Side-chain swaps in a minibinder against a halobacterial nucleotidyltransferase domain protein

The target was a polymerase beta nucleotidyltransferase domain-containing protein from Halobacteria, possibly a single domain of it: MDPDDEWGRLRSALSNTLSDDPEIDFAVVFGSRVSGTARSSSDIDLAVKFSDDLSSTEQFRKRCFLSGDLQRDDAPFVDVSDIESLPPDVAHEAVNGEFLCGDERTFDTFRERVEARFEAQRDERRQHQRDVIDRIAERGLHG

The starting design was a 64-residue helical minibinder: QLSLFEKTKRFRRLLRLLKKMVKSPEDITEEKIEIAHELAQKFGVKGITKEEIRKVLEEIVEQQ

The two are predicted to dock like this:
């Protein structure tokens, strides 16, 4: 079986299941399936933004039951994450993955927010590195 | 011990879902026990009680 045909079928099945759910703003695929390193047995990494109309408790319940609904015996495990709960570097990977379904305007707005947060953390690391270099220069470590 | 739930692909998937729900003993709330109980029924685990679900969640936390 052609792996690209199988992935296409899996992705379409996920999109069909998730589409038109008013409690889901959008869903994206990321990880090895997007980077081209996936094996046929690799998990499907799915990140979902749930509607802000849901309370935090309702969002948690929705993620849990959706995770159960998406599992199929004849397919790889679907690892469903709440995209708002991901660490910044993982969230950044997710928004740069493959858009699967949902409201594209909401996705674009969310991605801008994730990108800004990611850039701010990069700036903090770069400032720390400059501070270290400046302290070394002040000590005169030449020679 | 997770002997009630071992050995099937569906059961292993259920355990992976439950592991994402609880990370510490404080996470084992009545609400999460109810959610896990409903998930277990969806996965075909018949006759499991909420008490048994609590023990499964406790074991999951201890193994992490």
């Amino acid at each position: 079986m052609d792996p690209d045909d199988e992935w296409g079928r899996l992705r379409s099945a996920l999109s069909n299941t998730l589409s038109d759910d008013p409690e889901i703003d959008f869903a994206v695929v990321f990880g090895s399936r997007v980077s081209g390193t996936a094996r046929s047995s690799s998990d499907i990494d799915l990140a979902v933004k749930f509607s802000d109309d849901l309370s935090s408790t309702e969002q948690f319940r929705k993620r849990c039951f959706l995770s159960g609904d998406l599992q199929r015996d004849d397919a790889p495990f679907v690892d469903v994450s709440d995209i708002e709960s991901l660490p910044p570097d993982v969230a950044h990977e997710a928004v740069n993955g493959e858009f699967l379904c949902g409201d594209e305007r909401t996705f674009d707005t969310f991605r801008e927010r994730v990108e800004a947060r990611f850039e701010a953390q990069r700036d903090e690391r770069r400032q720390h590195q400059r501070d270290v270099i400046d302290r070394i220069a002040e000590r005169g470590l030449h020679g | 011990q997770l002997s009630l739930f071992e050995k099937t692909k569906r059961f292993r998937r259920l355990l992976r879902l439950l592991k994402k729900m609880v990370k510490s003993p404080e996470d084992i709330t009545e609400e999460k026990i109810e959610i896990a109980h409903e998930l277990a029924q969806k996965f075909g685990v018949k006759g499991i009680t909420k008490e048994e679900i609590r023990k499964v969640l406790e074991e999951i936390v201890e193994q992490q």

The site comprised a target helix, carrying F60, C64, F65, G68 and D69, and the loop and strand that followed it, carrying Q71, D73, F77 and D79. The binder's first helix presented basic side chains to the loop, the strand and nearby target D43, while its second helix lay against the target helix. All structures and binding effects here were computed rather than measured, and may be mistaken. Each round made one or more swaps in the best design so far, called the reference, and was compared with it.

Round 1. R10D reversed the charge of a first-helix arginine that rested against target D73. Predicted binding was far weaker, and the binder could no longer be placed on the target with confidence. Repulsion between the new aspartate and D73 was a plausible cause.

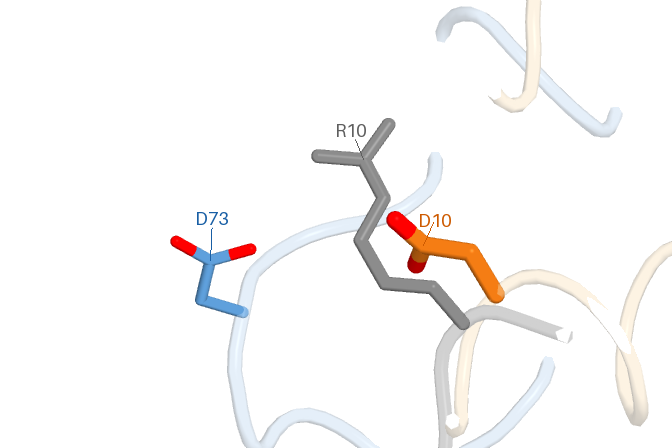
R10D beside target D73, with the old side chain in gray, the new one in orange and target residues in blue. These views use one predicted model apiece and draw its polar contacts as dashes; some don't hold up in repeat predictions, and the text doesn't count them.

Round 2. R13W+L17Y put large aromatics on the first helix. Binder R13 had hydrogen-bonded to target Q71 and the backbone of R72 and A75, and leaned on F77, while binder L17 had touched S67 and F77. The pair was predicted to be very damaging. No reliable complex emerged. Lost hydrogen bonds or crowding around F77 could have been responsible, but the two swaps could not be separated.

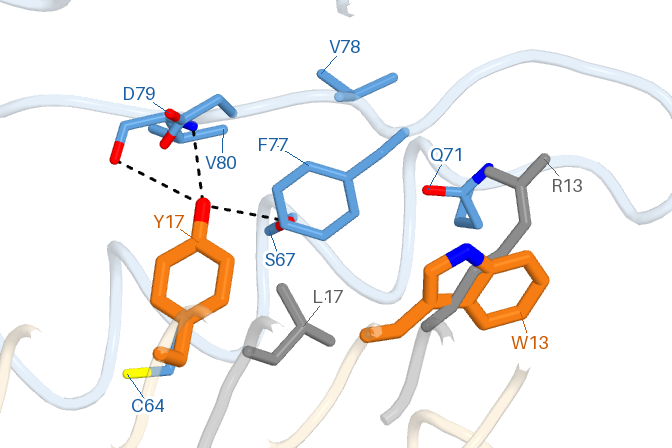
R13W+L17Y among target C64, S67, Q71 and F77 through V80.

Round 3. L17H changed only the leucine lying against target S67 and F77. This design was predicted to bind much worse, and its position on the target was uncertain. A polar, flat imidazole probably made a poor substitute for an aliphatic side chain beside the phenylalanine ring.

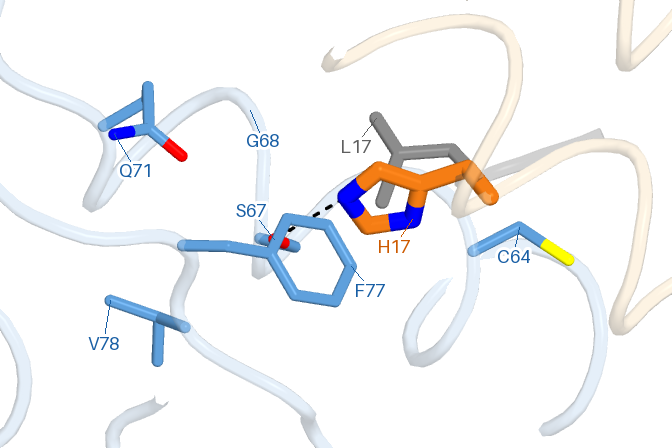
L17H with target C64, S67, G68, Q71, F77 and V78.

Round 4. K32R exchanged one basic residue for another on the second helix, where the lysine lay against target F60. The swap was predicted to be beneficial, and this design became the reference. The arginine stayed on F60, where its planar guanidinium may have suited the aromatic ring better. Elsewhere, binder K20 gained a hydrogen bond from its backbone to target R63 and settled against D79, so some of the benefit may have been indirect.

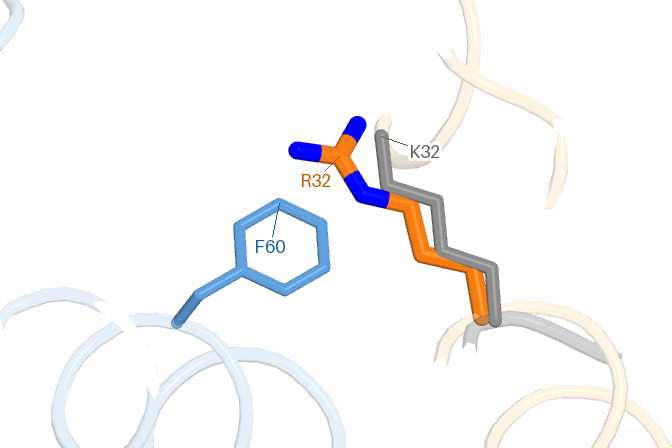
K32R next to target F60.

Round 5. F43Y added a hydroxyl to the second-helix ring that covered target G68 and Q71. It was expected to hurt binding. The tyrosine kept G68 and hydrogen-bonded to D69 but left Q71, and target F65 lost its contact with binder I35 while gaining one with K42. The new hydrogen bond apparently did not repay the disturbed packing.

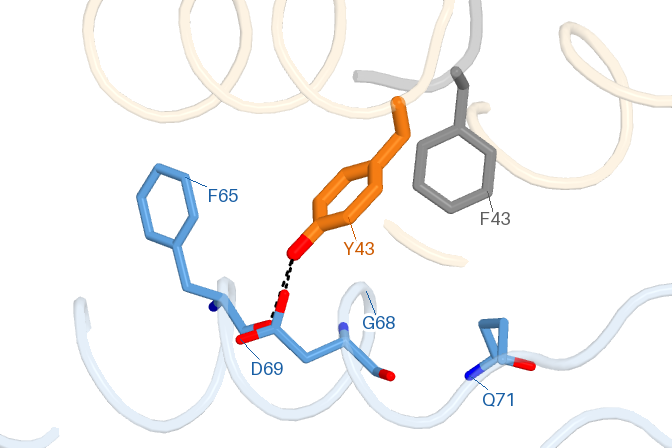
F43Y with target F65, G68, D69 and Q71.

Round 6. R10Y+R16M removed two positive charges from the first helix. In the reference, binder R10 formed a salt bridge with target D73, and binder R16 paired with D43 while touching F77. The combination was predicted to be strongly deleterious, and it gave no trustworthy binding arrangement. Neither replacement could form a salt bridge, which suggested that charge pairing mattered here, although each swap's share was unknown.

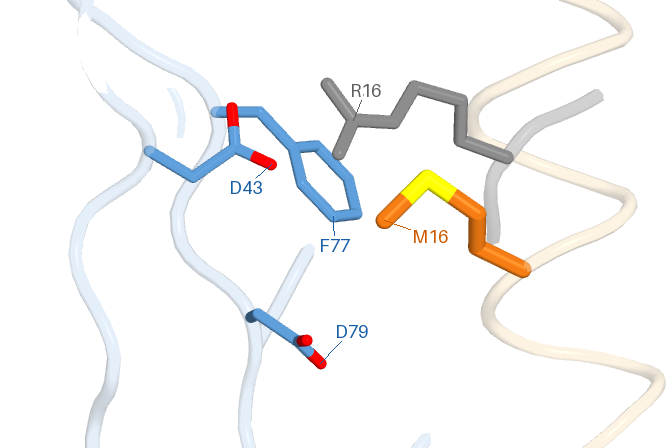
R16M near target D43, F77 and D79.

Round 7. L2I+E58R altered the binder's N-terminal loop and third helix, at positions with no lasting contact with the target. Predicted binding was stronger, and both swaps joined K32R in the new reference. Neither new residue engaged the target, so the contacts did not explain the gain. A more positive binder might have suited this acidic target, but neither swap was tested alone.

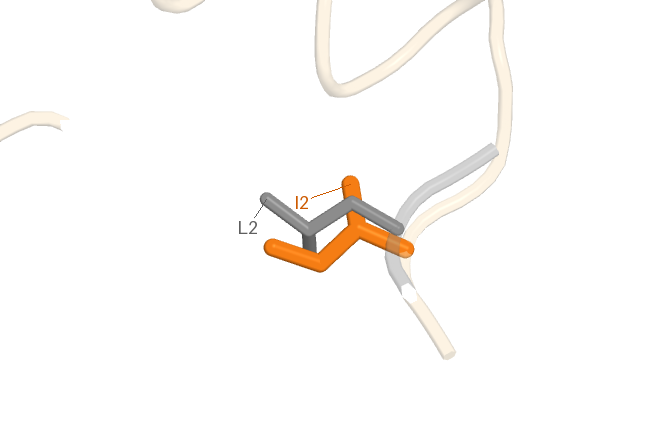
L2I, with no target residue near enough to draw.

Round 8. R13M replaced the arginine that hydrogen-bonded to target Q71 and the backbone of R72 and A75, and that lay on F77. The design was predicted to bind far worse. Methionine still touched Q71 and F77 but made none of those hydrogen bonds, and binder K20 lost its backbone bond to target R63. The loop seemed to need the guanidinium as well as a long side chain.

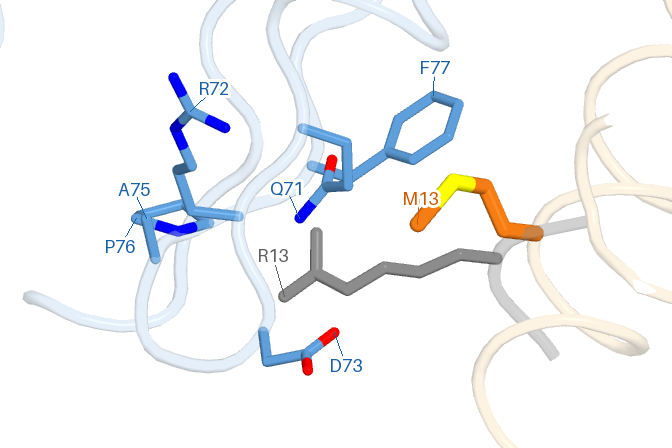
R13M against target Q71, R72, D73, A75, P76 and F77.

Round 9. L17I substituted an isomer for the leucine touching target S67 and F77. The swap was predicted to be deleterious. Isoleucine reached the same partners, but the bond between the binder K20 backbone and target R63 disappeared. Branching closer to the main chain may have shifted how the helix sat, implying that shape mattered as well as hydrophobicity.

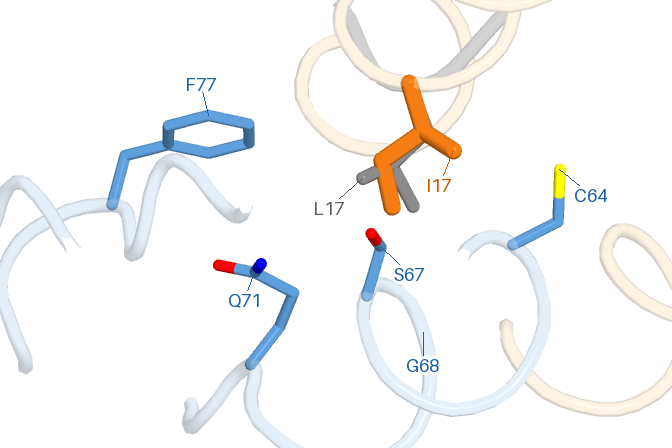
L17I with target C64, S67, G68, Q71 and F77.

Round 10. L17I+F43Y combined two earlier swaps, at the leucine on target S67 and F77 and the phenylalanine on G68 and Q71. Together they were expected to hurt binding greatly. Binder I17 added contact with target C64, Y43 hydrogen-bonded to D69 and the F65 backbone, and binder E31 bonded to T57. However, binder R10 lost its salt bridge to D73, and R13 let go of A75 and F77. Gains along the target helix seemed to come at the expense of a more valuable grip on the loop.

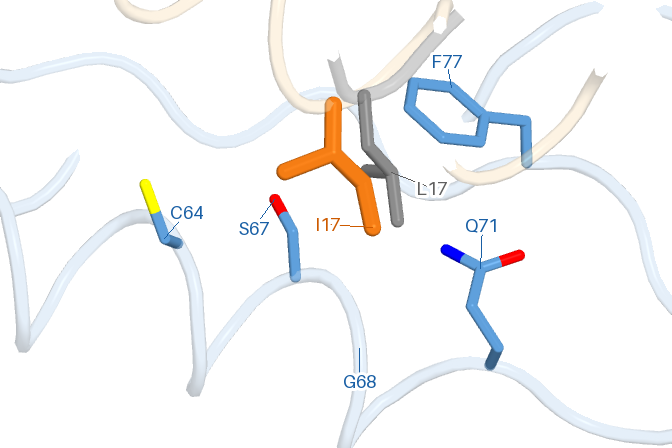
The L17I swap of this pair, amid target C64, S67, G68, Q71 and F77.

Round 11. R13M+F43Y changed both binder residues that met target Q71: the arginine bonded to the loop and the phenylalanine over G68. Predicted binding was weaker. M13 touched only Q71, while Y43 sat on G68 and hydrogen-bonded to the side chain and backbone of D69. The penalty was smaller than for R13M alone, perhaps because those bonds offered some compensation once the loop was released. The predicted effects were evidently not additive.

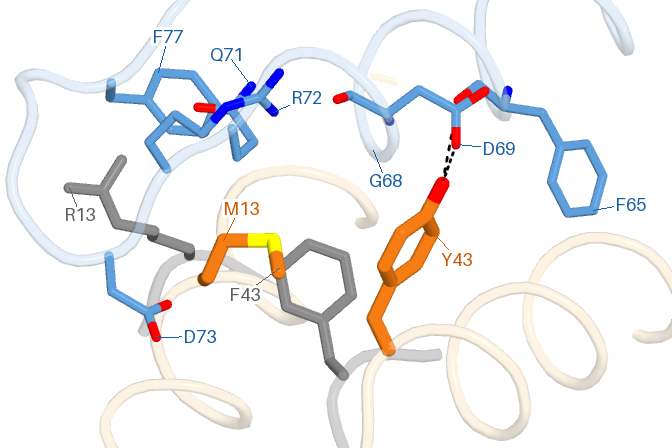
R13M+F43Y with target F65, G68, D69, Q71, R72, D73 and F77.

Round 12. E38I put a hydrophobic residue in place of the second-helix glutamate resting on target F65. This variant was predicted to bind worse. Isoleucine also touched F65 and found no new partner, while binder K20 lost a hydrogen bond to target S81 that was present in the reference. The local contacts offered no clear explanation, though glutamate may have supported the binder's helix better.

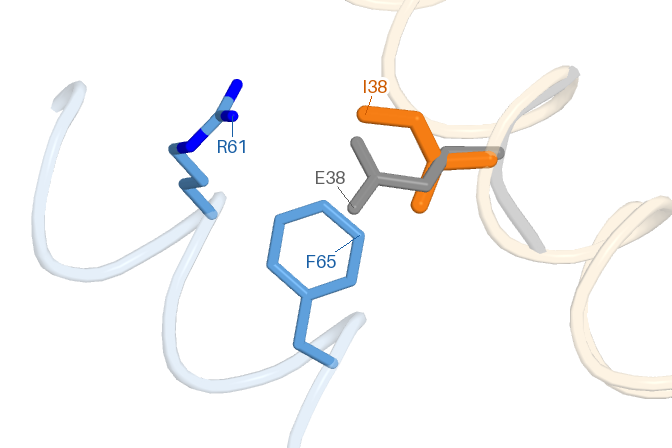
E38I beside target R61 and F65.

Round 13. R13D+F43N placed short polar residues where arginine had bonded to the target loop and phenylalanine had covered G68 and Q71. The pair was predicted to be severely damaging. Binder D13 touched Q71 and F77 without the former hydrogen bonds, and N43 made no persistent contact. A new bond from binder K9 to the target A75 backbone was apparently too little to offset these losses, either of which could have contributed.

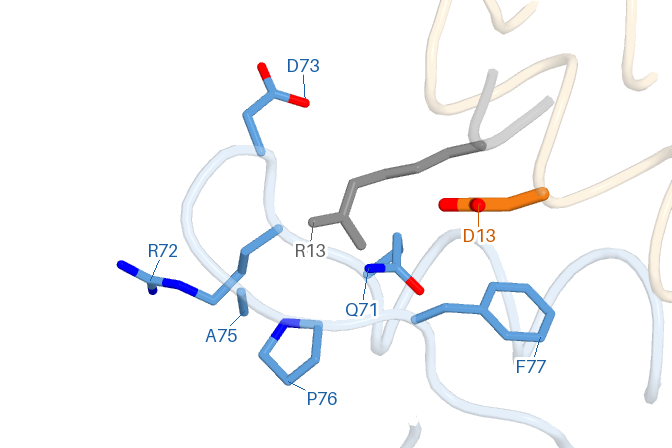
R13D facing target Q71, R72, D73, A75, P76 and F77.

Round 14. K19R changed a first-helix lysine that had no stable partner on the target. The swap was expected to hurt binding. Arginine found no partner either, but neighbouring binder K20 lost its hydrogen bond to target S81. That suggested an indirect effect, with no obvious mechanism.

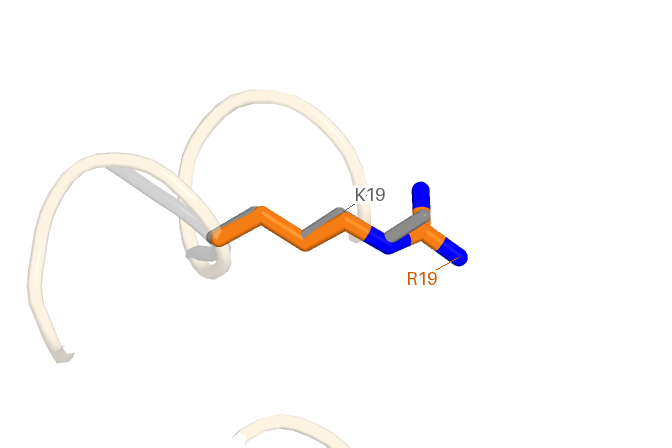
K19R, with no target residue within drawing distance.

Round 15. K50L removed a charge from the third helix, where the lysine made no sustained contact with the target. Predicted binding was weaker than for the reference. Leucine likewise stayed out of the interface, yet binder K20 lost its bonds to target R63 and S81. Reduced positive charge or altered helix packing might have been involved, but the direct contacts could not settle it.

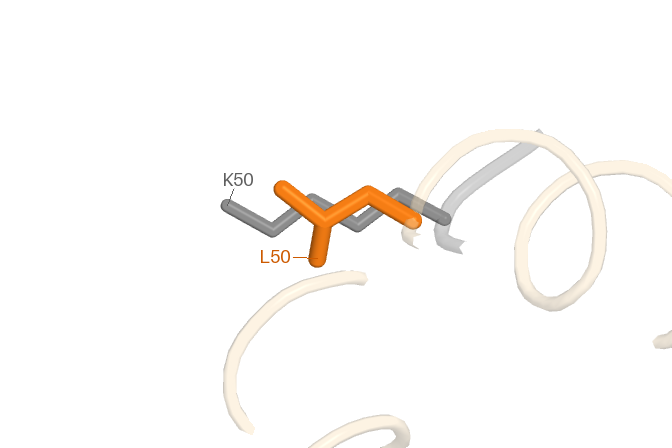
K50L, with no target residue close enough to appear.

Round 16. M21V+E31Y replaced a first-helix methionine lying on target F60 and C64 and a second-helix glutamate that only grazed T57 and R61. The design was predicted to bind much worse. Valine kept the methionine's partners and added R63, while tyrosine settled on T57, so no loss of partners accounted for the result. A short, branched valine may have filled the space less well, but its effect was not isolated.

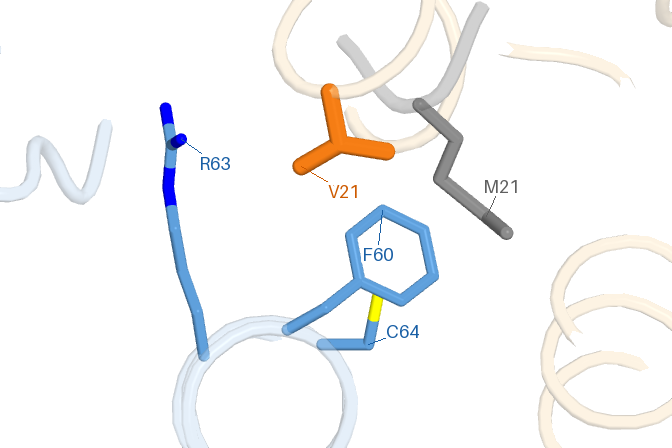
M21V with target F60, R63 and C64.

The best design was the reference from round 7, carrying L2I+K32R+E58R. It was predicted to bind far better than the start, with a confidently modelled interface.

Its sequence was: QISLFEKTKRFRRLLRLLKKMVKSPEDITEERIEIAHELAQKFGVKGITKEEIRKVLREIVEQQ

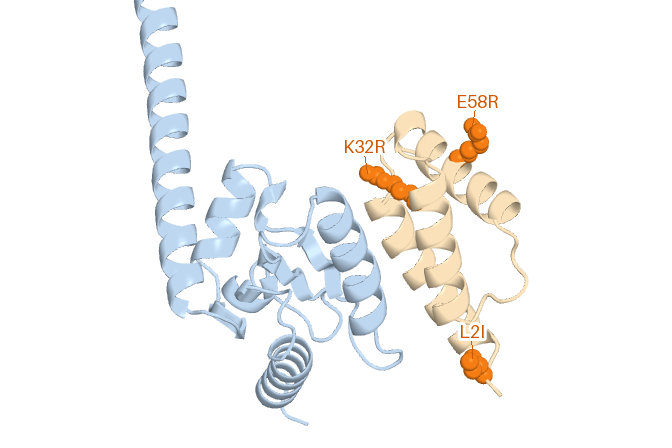
The final complex, with the target in pale blue, the binder in pale orange and side chains that differ from the start as orange spheres.

The predictions favored a basic first helix on the binder: R10 paired with target D73, R16 with D43, K20 with D79, and R13 hydrogen-bonded to the loop. Single swaps supported arginine at positions 10 and 13 most directly. Binder K20 was never swapped, but its bonds to target R63 or S81 often vanished when predicted binding weakened. For packing, the preferred binder residues were leucine at 17 against target F77, phenylalanine at 43 over G68 and Q71, arginine at 32 on F60, and glutamate at 38 on F65. Binder M21, I35 and L39 covered the hydrophobic face of the target helix and K42 paired with D69, though none was tested alone. The predictions argued against removing positive charge, reshaping positions 17 and 43, and trading the hold on the loop for extra contacts along the target helix.